# Reshaping a nanobody interface with a clostridial DUF1659 protein

The starting design is a 119-residue nanobody that lies against a DUF1659 domain-containing protein from Clostridium, using its framework as well as its three complementarity-determining regions (CDRs).

Target sequence: MTESILTRISLEVEYKAGLDKEGKDVFKKQSFIGIKEDASDEALCIIGNSIGDVLDTQIYRVSKGLKYELINL

Starting binder: QLQLVESGGGLVQPGGSLRLSCEASGFTSSIYASYWYRQAPGKQRELVAFILSDGTTMYADSVKGRFTISRDNAKNTVYLQMNSLRPEDTAIYYCAKLISLDVDAPIYWGKGTPVTVSS

Numbering runs sequentially along each chain, without an antibody scheme. Binder Tyr35, Tyr37, Leu101, Ile107 and Trp109 line a target helix that includes Ala43 to Val54. Binder Leu47 and Phe50 bridge that helix and target Phe32 on a strand, while binder Met58 rests on the strand and the following loop.

All structures and binding differences here are predictions of a computational model, not measurements. Each step alters the best design so far, called the template.

## p.Thr57Trp

Binder Thr57, in CDR2, only grazes target Ile33 and Gly34. The tryptophan variant is predicted to bind about equally, and the template stands. Trp57 merely brushes target Ile33, so its large ring apparently finds little surface to bury.

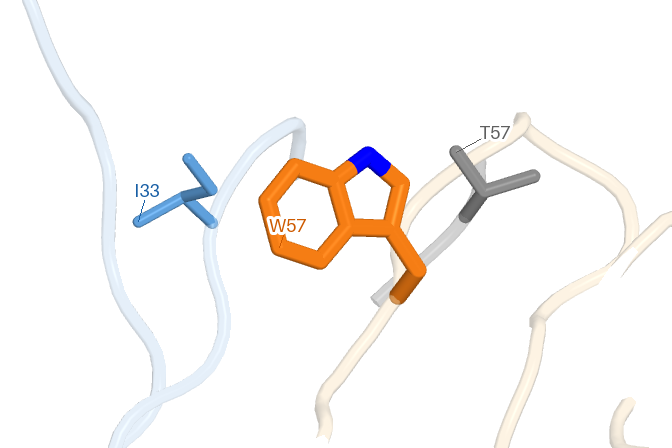
The p.Thr57Trp change beside target Ile33, with the old side chain gray, the new one orange and the target blue. These views use one predicted model apiece and draw its polar contacts as dashes; the text goes by what most predictions agree on, which may be fewer bonds.

## p.Tyr59Ala

Binder Tyr59, also in CDR2, lightly touches target Ser31 and Phe32. With alanine, the binder is expected to bind as before, and the change is not retained. Ala59 skims the same residues and target Ile33, suggesting that the ring contributes little.

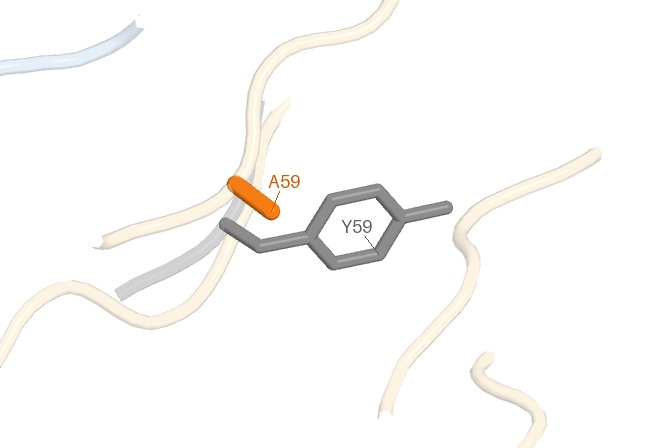
The p.Tyr59Ala change, with no target residue near enough to draw.

## p.Leu52Ile

In CDR2, binder Leu52 rests against Ile47 of the target helix. The calculations indicate that isoleucine is roughly neutral toward complex formation, so leucine stays. Ile52 keeps the contact, as is plausible for an equally large hydrophobic side chain.

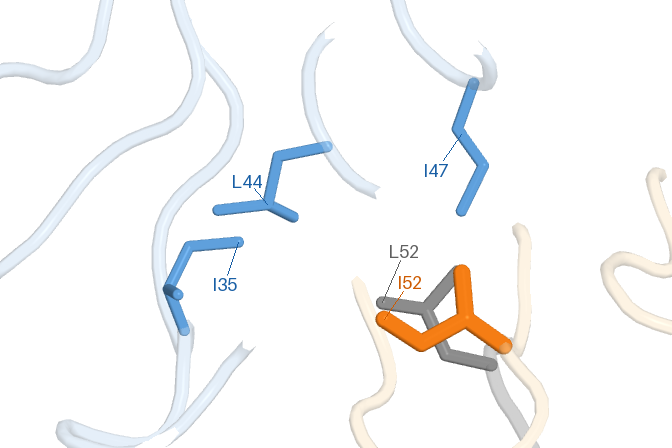
The p.Leu52Ile change among target Ile35, Leu44 and Ile47.

## p.Ser34Thr + p.Thr57Gln + p.Val103Pro

Binder Ser34 in CDR1 and Val103 in CDR3 have no persistent target contact, while Thr57 grazes target Ile33 and Gly34. The triple variant is predicted to bind better and becomes the template.

The new residues engage the target no more than the old, although framework Gln44 gains a hydrogen bond to the backbone of target Ala17. Proline might stiffen CDR3, but the local contacts do not explain the gain, and no single change can be credited.

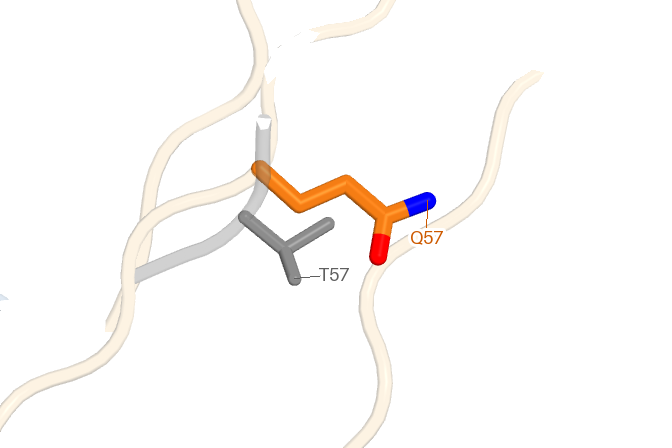
The p.Thr57Gln change, with no target residue within drawing range.

## p.Tyr35Arg + p.Gly55Leu + p.Thr56Ser

Binder Tyr35, in CDR1, hydrogen-bonds to target Ser50 and leans on target Val54. In CDR2, Gly55 brushes target Lys36, and Thr56 skims target Gly34 to Lys36. So altered, the binder is expected to bind far less readily, and the template is unchanged.

No reliable bound arrangement emerges. A charged arginine may be ill suited to this largely hydrophobic helix face, though the CDR2 changes could also be responsible.

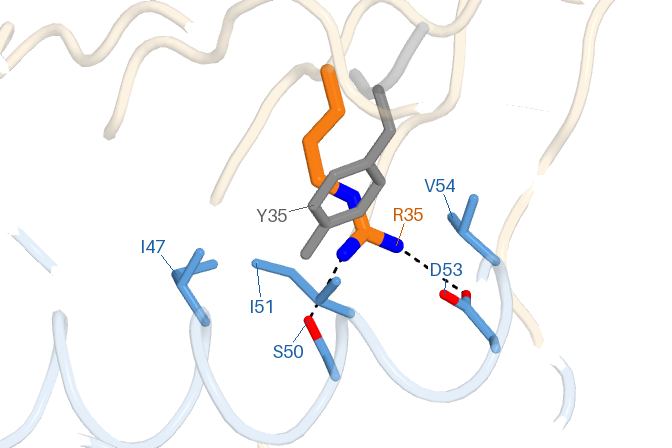
The p.Tyr35Arg change facing target Ile47, Ser50, Ile51, Asp53 and Val54.

## p.Thr34Ser + p.Gln57Ile + p.Pro103Leu

Of these binder residues, only Gln57 reaches the target, glancing off its Ile33 and Gly34. The calculations indicate that the combination disfavors complex formation, and it is discarded. The binder cannot be placed with confidence. These peripheral positions again seem to matter as a group, perhaps through loop conformation.

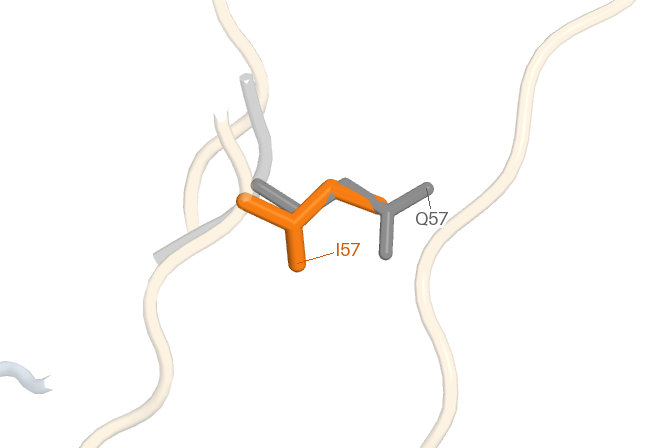
The p.Gln57Ile change, with no target residue close enough to show.

## p.Tyr32Leu + p.Tyr59Val

In the template, CDR1 Tyr32 lies against target Ile47, and binder Tyr59 shares a backbone-to-backbone hydrogen bond with target Ile33. The double variant is predicted to bind worse and is set aside.

Neither new residue holds a steady contact, and binder Phe50 parts from target Ile47. Such losses probably outweigh the gains, which include a hydrogen bond from binder Tyr35 to the backbone of target Ile47.

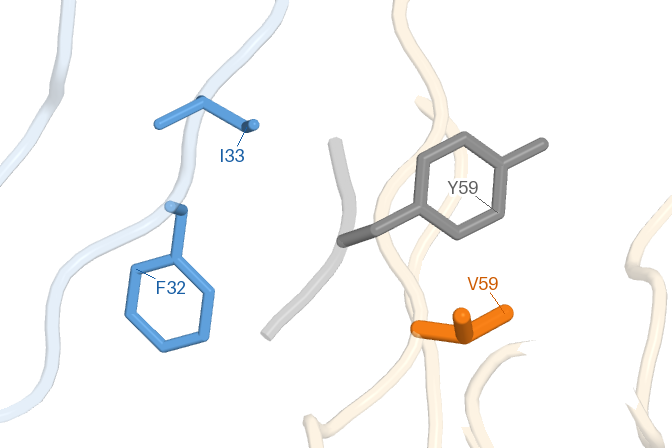
The p.Tyr59Val change next to target Phe32 and Ile33.

## p.Met58Leu

Binder Met58, in CDR2, now sits against target Ile35. With leucine, the binder is expected to bind far more readily, and this variant becomes the template.

Leu58 covers target Phe32, Gly34 and Ile35. Elsewhere, binder Tyr35 bonds to the backbone of target Ile47 and meets target Ile51, while hydrogen bonds to target Ala17 and Gln30 disappear. The branched, less flexible leucine probably fits the junction of strand and loop more snugly, letting the binder settle against the helix.

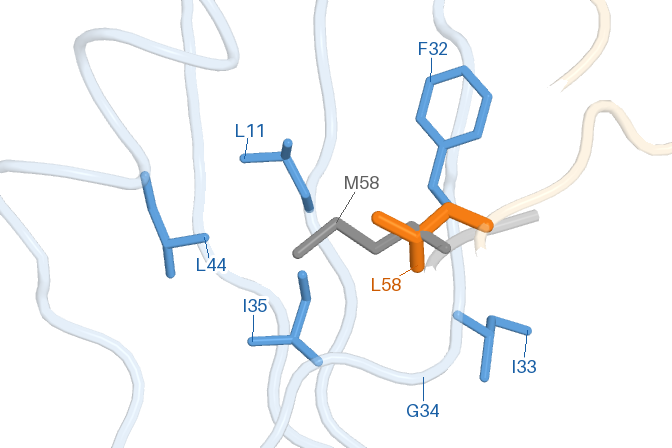
The p.Met58Leu change amid target Leu11, Phe32, Ile33, Gly34, Ile35 and Leu44.

## p.Tyr35Phe + p.Thr56Asp

Binder Tyr35 bonds to the backbone of target Ile47 and contacts target Ile51 and Val54, whereas binder Thr56 only skims the target loop. The calculations indicate that the pair strongly disfavors complex formation, so neither change is kept.

Phe35 retains only target Val54, while the new aspartate lies against target Lys36 and bonds to its backbone. Loss of the tyrosine hydroxyl is a plausible cause, but the aspartate may carry its own penalty.

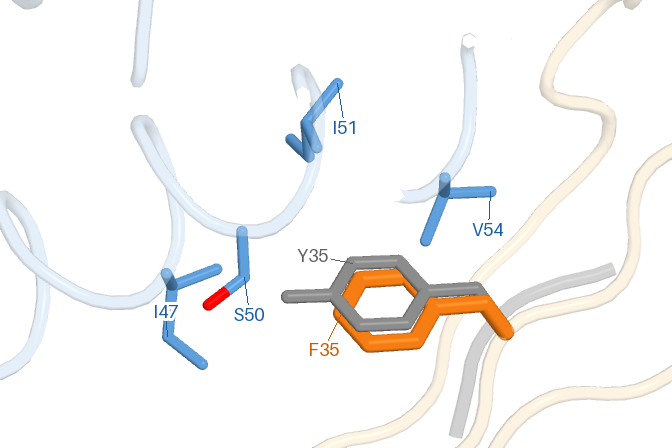
The p.Tyr35Phe change opposite target Ile47, Ser50, Ile51 and Val54.

## p.Leu52Pro

Binder Leu52 still rests on target Ile47. The proline variant is predicted to bind far worse and is dropped. Pro52 scarcely reaches that residue, and CDR3 loses contacts with target Ala43 and Ser50. Since isoleucine is tolerated, proline's shorter reach or constrained backbone is the likely difficulty.

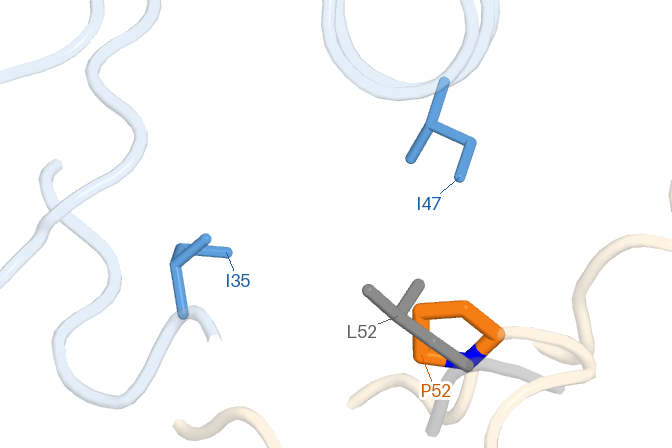
The p.Leu52Pro change near target Ile35 and Ile47.

## p.Ile107Phe

In CDR3, binder Ile107 lies across target Ser50 and Asp53. Carrying phenylalanine, the binder is expected to bind far less readily, and isoleucine remains.

Phe107 keeps both contacts and adds target Val54, but binder Tyr35 loses its hold on target Ile47 and Ile51, and binder Phe50 leaves target Leu11. The hydrogen bonds to target Ala17 and Gln30 return. The bulkier ring seems to tip the binder toward its earlier seating, gaining local contact at the expense of central packing.

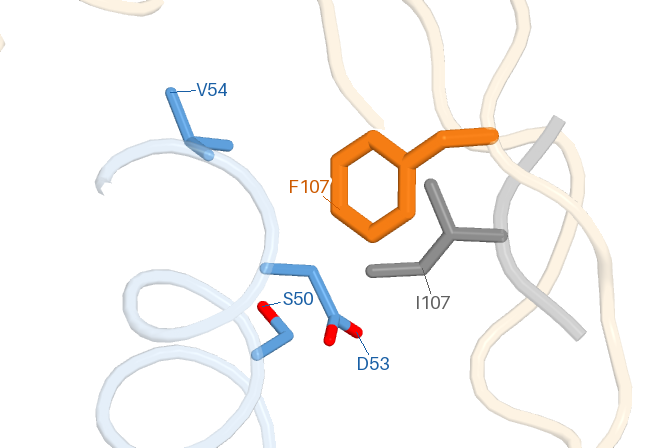
The p.Ile107Phe change against target Ser50, Asp53 and Val54.

## p.Tyr32Ile + p.Leu52Ile

Both binder positions face target Ile47, which Tyr32 now only brushes and Leu52 contacts fully. The calculations indicate that the pair favors complex formation, and both changes enter the template.

Both isoleucines nestle against target Ile47, probably enclosing its hydrophobic side chain more completely. The neutral result for p.Leu52Ile alone points toward position 32, although that comparison comes from an earlier template.

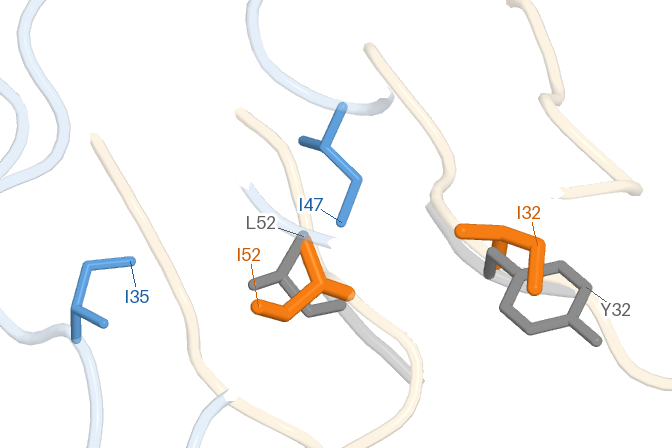
The p.Tyr32Ile + p.Leu52Ile changes with target Ile35 and Ile47.

## p.Ser100Gly

Binder Ser100, in CDR3, makes marginal contact with target Ile46. The glycine variant is predicted to bind about equally and is not adopted. Gly100 remains just as marginal, suggesting that the serine side chain adds little.

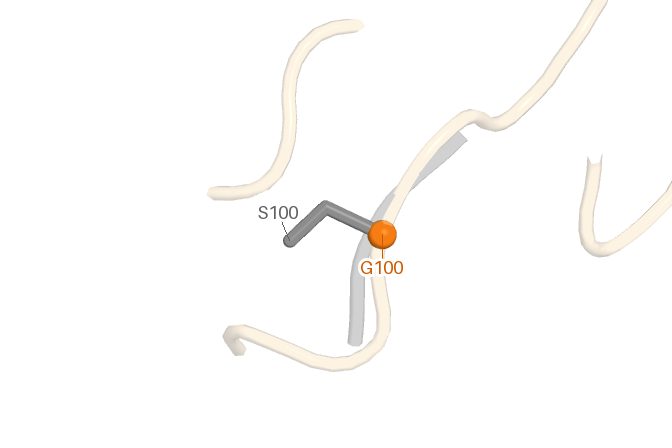
The p.Ser100Gly change, with no target residue near enough to include.

## p.Leu98Gly

Binder Leu98, in CDR3, presses on target Ile46 and Ile47. With glycine, the binder is expected to bind far less readily, so the template keeps leucine. No dependable complex is modelled. Removing the side chain probably uncovers a hydrophobic patch and may also loosen the loop.

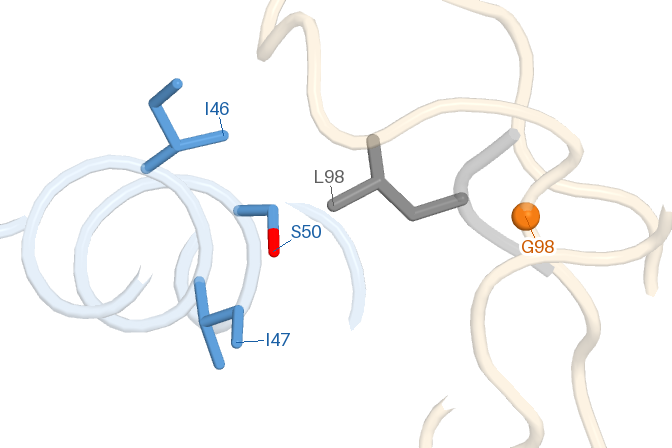
The p.Leu98Gly change beside target Ile46, Ile47 and Ser50.

## p.Tyr35Ala + p.Asp54Glu

Binder Tyr35 engages target Ile47, Ile51 and Val54. CDR2 Asp54 contacts target Lys36, with a backbone hydrogen bond, and lies near the similarly charged target Asp38. The calculations indicate that the pair strongly disfavors complex formation, and it is rejected.

The placement is too uncertain to assign contacts. Alanine removes both ring and hydroxyl, while glutamate preserves the potential repulsion; either change could contribute.

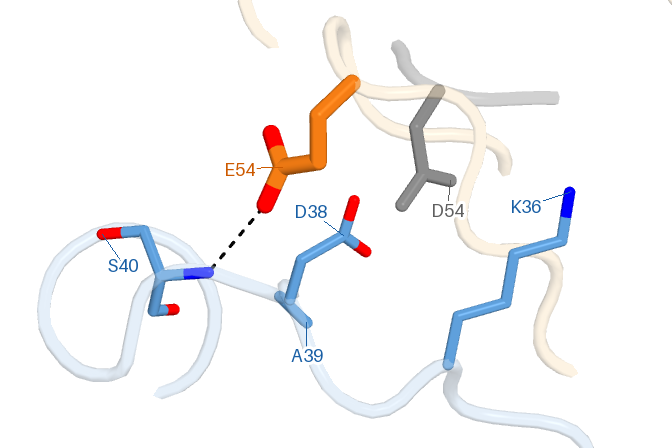
The p.Asp54Glu change near target Lys36, Asp38, Ala39 and Ser40.

## p.Phe50Val + p.Leu58Asp

In CDR2, binder Phe50 spans target Leu11, Phe32, Ile47 and Ile51, and binder Leu58 covers target Phe32, Gly34 and Ile35. The variant is predicted to bind far worse and is not carried forward.

Val50 reaches only target Phe32. Asp58 contacts target Phe32 and Ile33, bonding to the latter's backbone. That bond probably cannot repay the lost hydrophobic packing and the cost of partly burying a charge, though the two changes are not separated.

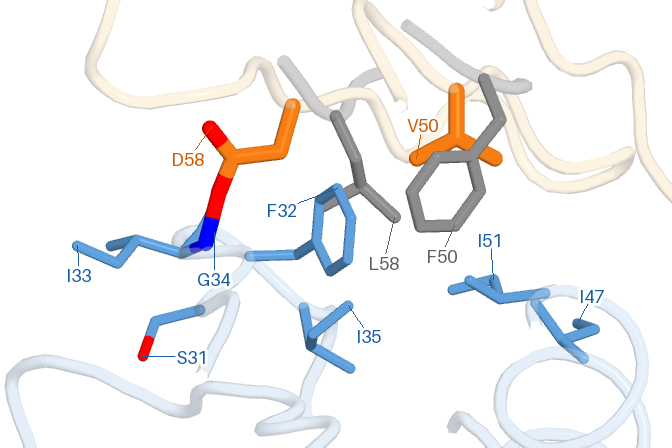
The p.Phe50Val + p.Leu58Asp changes with target Ser31 to Ile35, Ile47 and Ile51.

## The final design and the target's preferences

The best design carries p.Tyr32Ile + p.Ser34Thr + p.Leu52Ile + p.Thr57Gln + p.Met58Leu + p.Val103Pro. It is predicted to bind far better than the starting design, with a confidently modelled interface.

Final binder: QLQLVESGGGLVQPGGSLRLSCEASGFTSSIIATYWYRQAPGKQRELVAFIISDGTQLYADSVKGRFTISRDNAKNTVYLQMNSLRPEDTAIYYCAKLISLDPDAPIYWGKGTPVTVSS

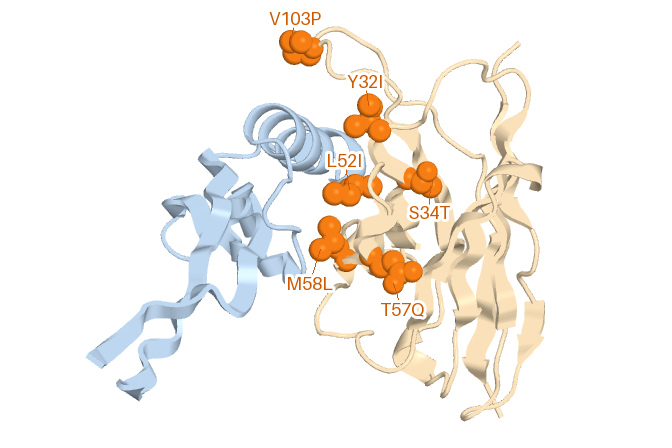
The final complex, with the target pale blue, the binder pale orange and side chains that differ from the start as orange spheres.

The predictions favor closely fitted hydrophobic coverage of the target helix and neighboring strand. In the binder, this means an aromatic Phe50 between the two, leucine at 58 beside target Phe32 and Ile35, and aliphatic side chains at 32, 52 and 98 around target Ile47. Tyrosine appears preferred at binder position 35, where it combines packing with a hydrogen bond, although it is never replaced alone. Binder Tyr37, Arg45, Leu47, Leu101 and Trp109 also carry the interface, but their alternatives are untested.

The predictions argue against proline at binder position 52, glycine at 98 and phenylalanine in place of Ile107. Less directly, they discourage shrinking position 50 or placing charge at 35 or 58. Single changes at lightly touching positions make little computed difference, and an added contact or hydrogen bond does not appear to compensate for disturbing the hydrophobic center.